# Mutations in a nanobody designed against a Xanthomonadaceae peptidase

The target is a peptidase from Xanthomonadaceae, possibly a single domain of it: MALTYAEILNEQGTREAGQRAQAMLRPLLSQSGNDPVFQQRYARASELAGDSVRASEAYAEAAFLSGRPEQSLMQLQALKRNPALDYVGRARVDARIEAITPTVLELRRQGVQDPDLDRR

The starting nanobody, numbered sequentially along the chain: QVQLQESGGGLVEAGGSLRLSCLGSGLTSSIYSNGWFRQAPGKEREFVASIKRRDGSTNYADSVKGRFTISRDNAKNTVYLQMSSLKPEDTAVYYCAGFTPRLLEVWGQGTQVTVSS

Backbone model:
């Protein structure tokens, strides 16, 4: 229900529709945030709303949940350079980076690469 | 799911000491790090101190270094802020936060600390 309505709002492409979608989805993060489709809709809503920090977090989480942990780590590391990131946001991002870094390092050690991140 | 509750605030004279507690309940094992923040009237909420749950590493705002100590008792699911050499400028509502590895934070409701001159 909420996810379908958020998709309809996001398709309108306006800041107001994005703000409404973001407000509807954000309370559901703790229970529905393990779904990559949820994170993709939340990311788009946040982007439309002009919330670059929340958009970047959600896109990074969607990448991780879709089996692209190295891309997720790179996106989170890039987010730390975003000037809109305050201390609370930095604390969130640091917690996630530390949680997924062992996974990425182990995959690199085994020679497994994120399929969407070609090395030159 | 995770709930945090601060206690230990009150009125204290300048130069005095006070210990704040942050009791966690629910899925507290999901918390990666805890922090203390404070907000004085008319000012933005500011960082005070943080502690990682796994290795106990700490970080402090420059304004409190050497005076405040954050610590954790895992058996009691409690994070502490020991405040010493208190100054009137430390007067604020103090908030405990928990940061999960899933890009989420949880807040307590706050406890008032008032430092009289």
């Amino acid at each position: 229900m909420a996810l379908t309505y958020a998709e309809i709002l996001n398709e309108q492409g306006t800041r107001e529709a994005g703000q409404r979608a973001q407000a509807m989805l954000r309370p559901l993060l703790s229970q529905s945030g393990n779904d990559p489709v949820f994170q993709q809709r939340y990311a788009r809503a946040s982007e439309l709303a002009g919330d670059s920090v929340r958009a970047s977090e959600a896109y990074a989480e969607a990448a991780f949940l879709s089996g692209r942990p190295e891309q997720s780590l790179m996106q989170l590391q890039a987010l730390k350079r975003n000037p809109a990131l305050d201390y609370v946001g930095r604390a969130r991002v640091d917690a996630r980076i530390e949680a997924i870094t062992p996974t990425v390092l182990e995959l690199r050690r085994q020679g497994v690469q994120d399929p969407d991140l070609d090395r030159r | 799911q995770v709930q945090l509750q601060e206690s230990g605030g009150g009125l204290v004279e300048a130069g005095g000491s006070l210990r704040l507690s942050c009791l966690g309940s629910g899925l507290t094992s999901s918390i990666y790090s805890n922090g203390w923040f404070r907000q004085a009237p008319g000012k933005e909420r500011e960082f005070v101190a943080s502690i990682k749950r796994r290795d106990g590493s700490t970080n402090y705002a420059d304004s409190v270094k050497g005076r405040f100590t954050i610590s954790r008792d895992n058996a009691k699911n409690t994070v502490y802020l020991q405040m010493s050499s208190l100054k009137p400028e430390d007067t604020a509502v103090y908030y405990c936060a928990g940061f999960t590895p899933r890009l989420l934070e949880v807040w307590g409701q706050g406890t008032q600390v008032t430092v009289s001159s």

All structures and binding effects described here are computed predictions, and none has been measured in an experiment.

## L103Y

Replacing the binder's CDR3 leucine with tyrosine makes predicted affinity much lower. L103 lies against target E57, R92, V93 and R96. The tyrosine keeps most of these neighbours and reaches target E61 and L76, but loses V93. Nearby, binder L104 loses target L29, and binder E105 loses target V88, which suggests that the larger ring disturbs the seating of the loop. The starting design is kept.

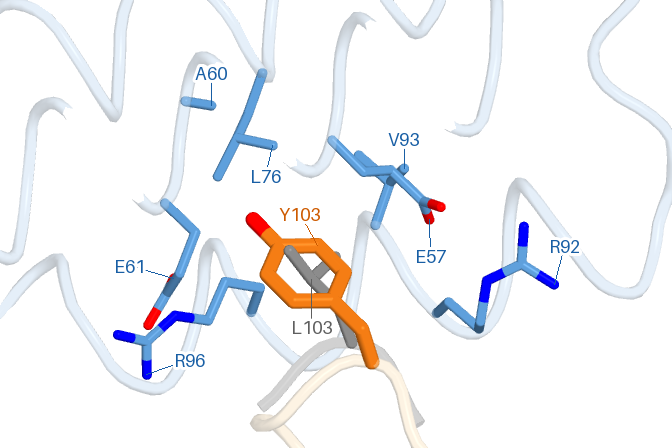
L103Y, with the old side chain in gray, the new one in orange and target residues, including E57, R92, V93 and R96, in blue. The close-ups each come from a single predicted structure, whose polar contacts are dashed; the discussion ignores those that don't recur across predictions.

## F99G

The F99G mutant, also in CDR3, is predicted to bind far worse than the starting design. The phenylalanine covers V88, A91 and R92 along a target helix. With glycine, the binder cannot be placed reliably, so there are no new contacts to compare. Lost nonpolar surface and a more flexible backbone are both plausible causes. F99 stays.

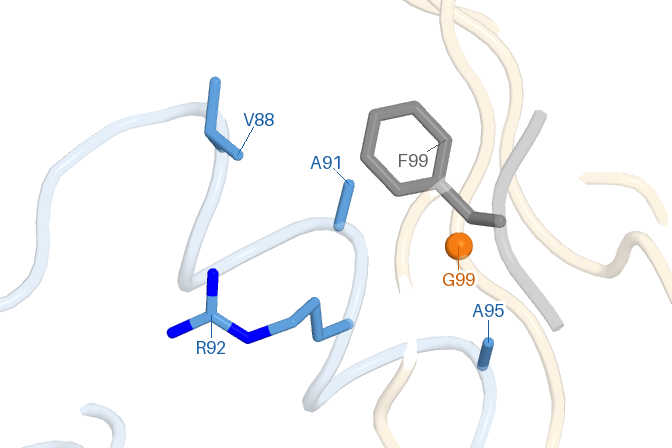
F99G beside target V88, A91, R92 and A95.

## L103M

Methionine at binder position 103 is expected to reduce affinity, though less severely than tyrosine. It too gives up target V93 and gains E61 and L76, while retaining E57, R92 and R96. A flexible chain may be easier to accommodate than a ring, yet still fail to reproduce the fit of leucine's branched tip. The mutation is not carried forward.

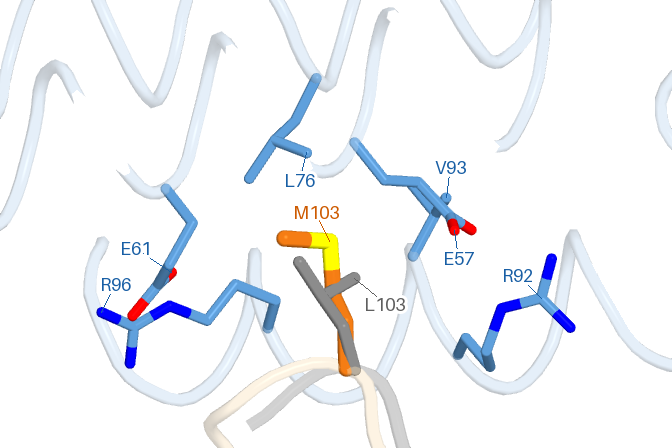
L103M among target E57, E61, L76, R92, V93 and R96.

## S50R

Predicted affinity is higher when S50, in the binder's CDR2, becomes arginine. The serine makes no consistent contact with the target. Arginine reaches across to form a salt bridge with target D94, donate a hydrogen bond to Y87 and rest against A91. Binder Y32 also picks up target A99. The gain probably comes from putting an unused position to work, and S50R becomes the best design so far.

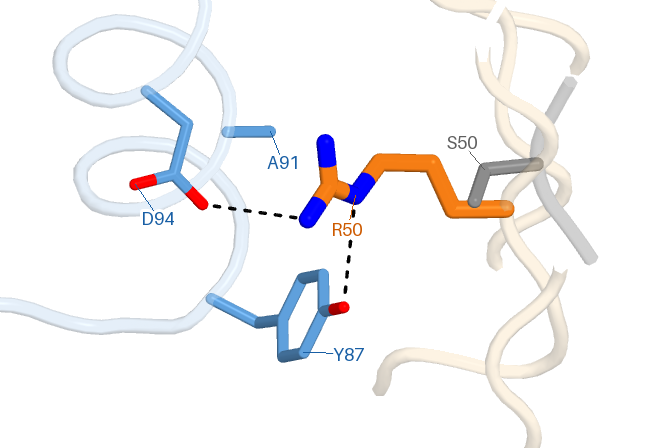
S50R with target Y87, A91 and D94.

## Y32G

Removing the CDR1 tyrosine side chain from the S50R design leaves predicted affinity about the same. Y32 lies over target A95, E98 and A99, whereas glycine maintains no contact. The tyrosine therefore seems to contribute little on balance, despite its place in the interface. The best design so far still carries S50R alone.

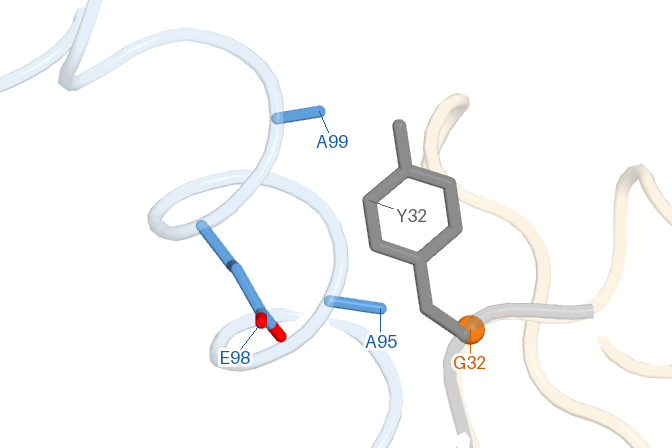
Y32G near target A95, E98 and A99.

## L103V

Shortening binder L103 to valine has a strongly negative predicted effect. In the best design so far, the leucine is surrounded by target E57, L76, R92, V93 and R96; the mutant has no dependable modelled position on the target. Valine is also nonpolar, but it branches closer to the backbone and may not reach far enough into this site. Leucine is retained.

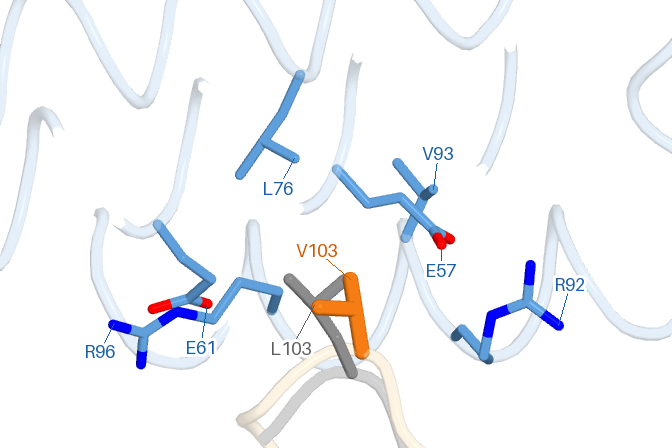
L103V with target E57, E61, L76, R92, V93 and R96.

## F99H

Histidine in place of binder F99 is expected to reduce affinity sharply. The phenylalanine sits on target V88, A91 and R92, while the mutant's arrangement is too uncertain to assign contacts. Taken with F99G, this suggests that the patch needs a sizeable hydrophobic face, which the smaller, more polar histidine ring does not supply. The mutation is dropped.

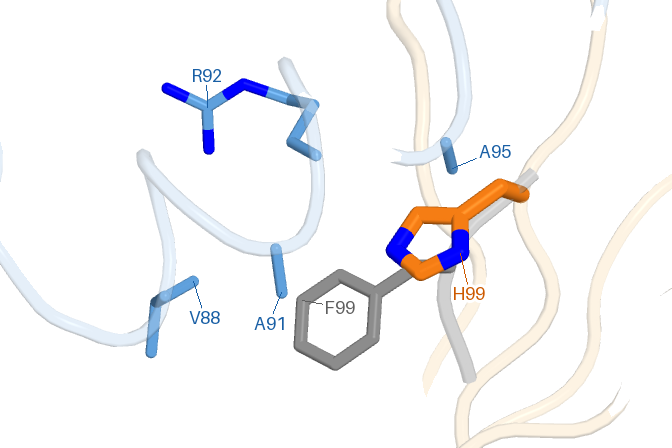
F99H alongside target V88, A91, R92 and A95.

## L103F

With phenylalanine at CDR3 position 103, the nanobody is predicted to bind much worse than the best design so far. The ring keeps target E57, L76, R92 and R96 and adds E61, but loses V93, as tyrosine and methionine do. Since phenylalanine has no hydroxyl, tyrosine's polarity is unlikely to be the whole problem in L103Y. Shape is the likelier constraint, and L103 stays.

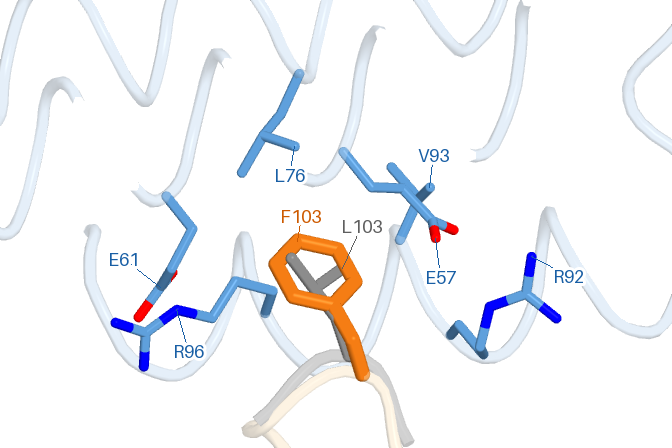
L103F amid target E57, E61, L76, R92, V93 and R96.

## E105Y

The predicted effect of E105Y, late in CDR3, is large and negative. The glutamate forms salt bridges with target R54 and R92 and also touches V88. Tyrosine cannot offer those arginines a negative charge, which probably explains the loss, although the mutant yields no trustworthy complex to inspect. E105 is kept.

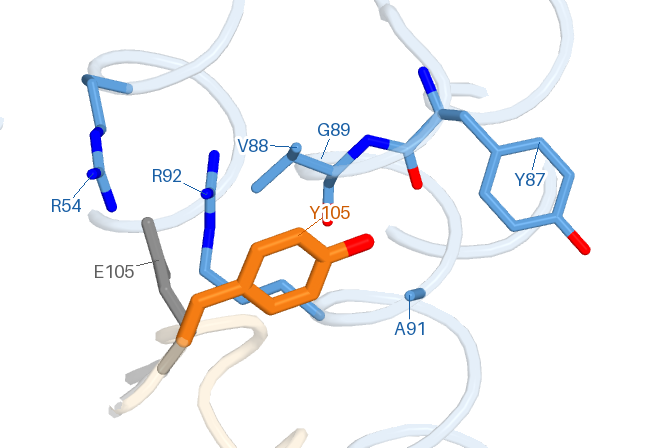
E105Y laid onto the earlier design's pose, with target residues including R54, V88 and R92.

## L104G

Glycine at CDR3 position 104 makes no appreciable difference to predicted affinity. The leucine leans on target L29 and S30, while glycine only grazes target R92, and binder E105 loses its contact with target V88. These contacts appear dispensable, in marked contrast to the sensitivity of neighbouring position 103. With no gain from the mutation, L104 remains.

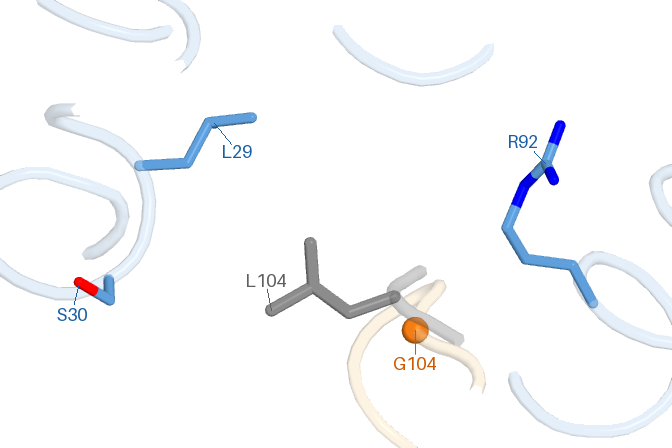
L104G near target L29, S30 and R92.

## E105F

Predicted affinity is far lower when binder E105 becomes phenylalanine. The mutation removes the carboxylate that pairs with target R54 and R92, and the binder's placement again becomes uncertain. Aromatic rings can stack against arginine, but neither ring tried here appears to compensate for the lost salt bridges. The best design so far is unchanged.

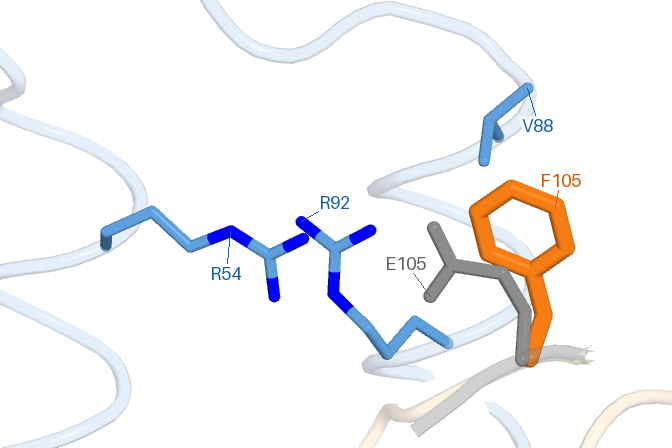
E105F laid onto the earlier design's pose, beside target R54, V88 and R92.

## L103W

The tryptophan mutant at binder position 103 is predicted to bind far worse. Leucine fits among target E57, L76, R92, V93 and R96, whereas no reliable bound arrangement emerges for tryptophan. Its fused rings are probably too bulky. Since the smaller valine also fares poorly, the site seems to require a close match in size and shape, and leucine is kept.

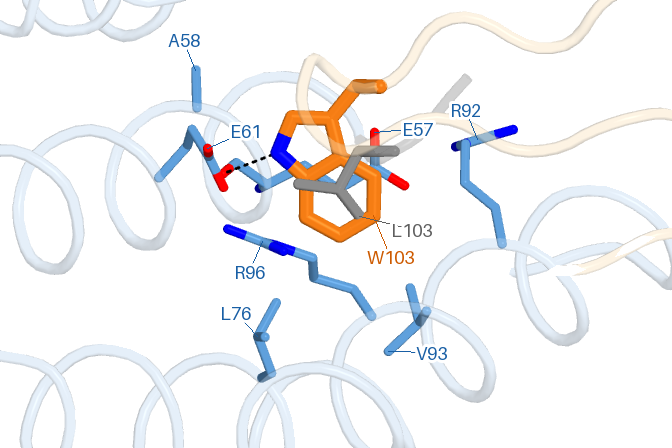
L103W with target residues including E57, L76, R92, V93 and R96.

## Y32L

Changing Y32 in CDR1 to leucine is expected to enhance affinity. Where tyrosine spans target A95, E98 and A99, leucine touches only A95, and binder F99 also loses target V88. The contacts alone do not explain the gain. One reading that also fits the neutral Y32G result is that tyrosine's contacts carry an offsetting cost, which a compact nonpolar side chain on A95 avoids. S50R+Y32L is now the best design so far.

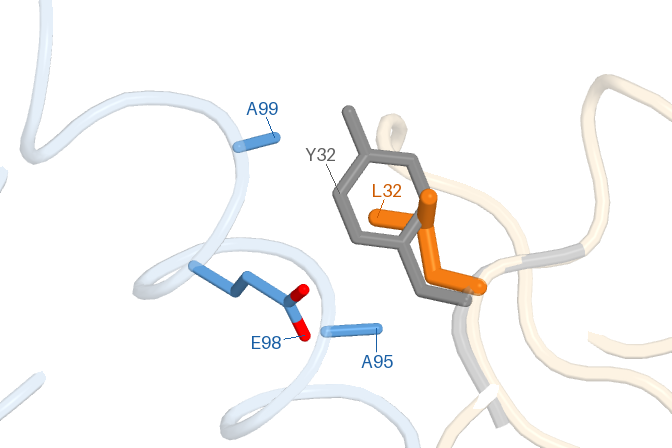
Y32L beside target A95, E98 and A99.

## R102L

Added to S50R+Y32L, the CDR3 mutation R102L has a negative predicted effect. In the starting design, R102 forms a salt bridge with target E61 and lies near the like-charged R96; in the best design so far, it hydrogen-bonds to target N34. Leucine's side chain cannot make that bond and only brushes R96. A long polar residue may suit these surroundings better, and R102 stays.

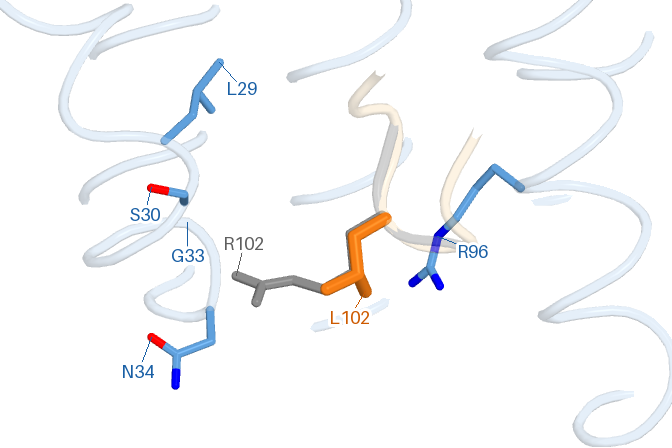
R102L with target L29, S30, G33, N34 and R96.

## N59Y

The CDR2 mutant N59Y is predicted to bind about as well as the best design so far. The asparagine makes only glancing contact with target Y87, and the tyrosine finds no lasting partner. This position seems to lie at the rim of the interface, where the larger side chain adds nothing. The mutation is not adopted.

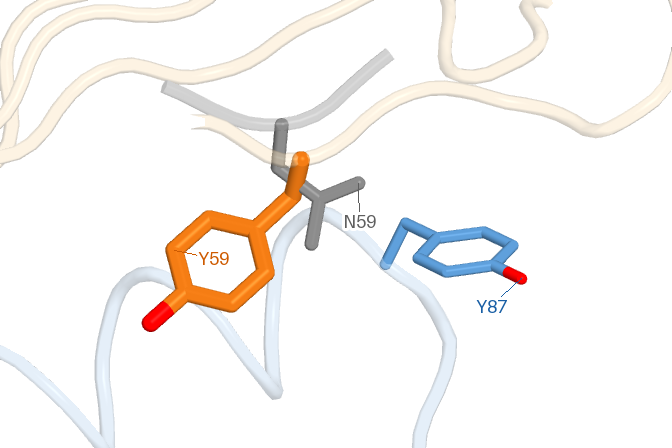
N59Y and target Y87.

## L103F, revisited

Introducing L103F into the S50R+Y32L design makes predicted affinity much lower. Here leucine contacts target E57, E61, R92, V93 and R96, while phenylalanine holds no stable contact at all. Binder F99 loses target R92 and binder L104 loses target S30, although binder L32 gains target E98. The ring appears to be excluded from the leucine's site, unsettling CDR3 around it. L103 is retained.

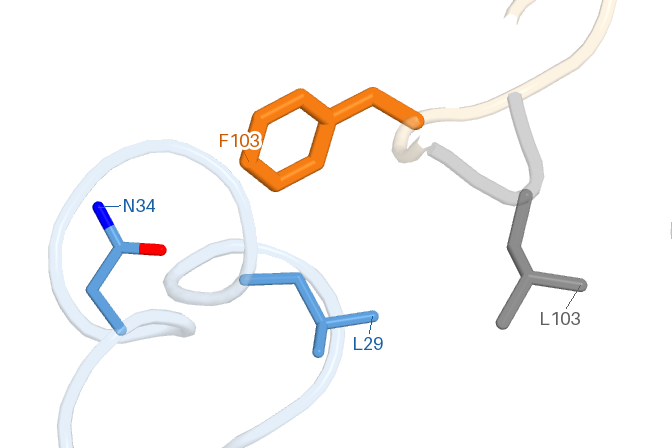
L103F with the old binder laid onto the new pose, showing target L29 and N34.

## R50Y

Exchanging the CDR2 arginine for tyrosine is roughly neutral for predicted affinity. In the best design so far, R50 touches target A91 and forms a salt bridge with D94. Tyrosine gives up the bridge and lies against target Y87 and A91. Elsewhere, binder F99 regains target V88, and binder R102 loses its hydrogen bond to target N34. Added nonpolar contact may offset the lost polar bonds, so a positive charge at position 50 does not seem essential. R50 is kept.

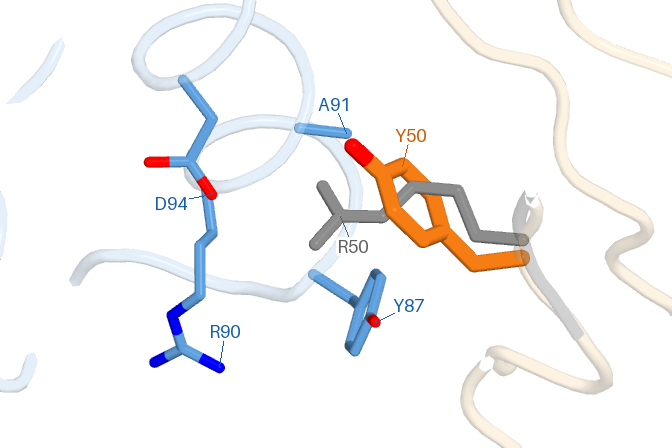
R50Y with target Y87, R90, A91 and D94.

## The final design

The best design overall is S50R+Y32L, which is predicted to bind far better than the starting nanobody and has a confidently modelled interface. Its sequence is: QVQLQESGGGLVEAGGSLRLSCLGSGLTSSILSNGWFRQAPGKEREFVARIKRRDGSTNYADSVKGRFTISRDNAKNTVYLQMSSLKPEDTAVYYCAGFTPRLLEVWGQGTQVTVSS

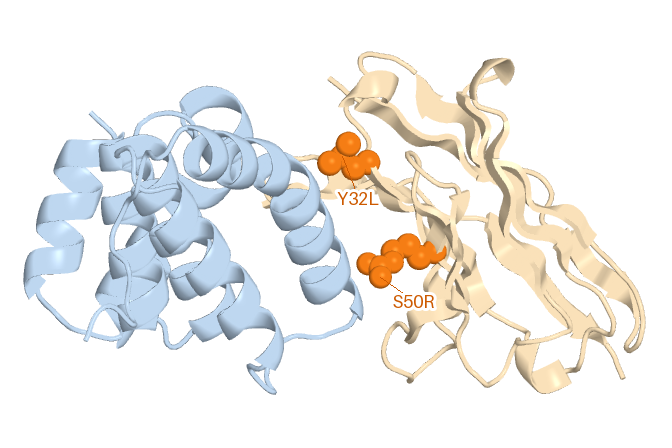
The whole final complex, with the target in pale blue, the binder in pale orange and the side chains changed by S50R+Y32L as orange spheres.

## What the predictions favor

The predictions favor a binder anchored by CDR3 around target R92. Position 103 prefers leucine, which meets target V93 among the charged side chains of E57, E61, R92 and R96. Position 99 favors phenylalanine's hydrophobic face over target A91 and R92, and position 105 favors glutamate opposite target R54 and R92. At position 102, arginine is preferred to leucine.

The predicted gains come from the other loops. Position 50 benefits from a side chain long enough to reach target A91, either arginine pairing with D94 or tyrosine resting on Y87. At position 32, leucine on target A95 does better than tyrosine or glycine. Positions 59 and 104 tolerate the mutations tried, without benefit.

Other modelled contacts remain untested. Binder framework residues F37, F47 and W107 together cover target Y87 and V88, the backbone of binder P101 hydrogen-bonds to target R96, and binder R54 forms a salt bridge with target E98 in the final design.

Above all, the predictions advise against aromatic rings or valine at binder position 103, where even methionine carries a cost, against glycine or histidine at 99, and against trading the negative charge at 105 for an aromatic ring.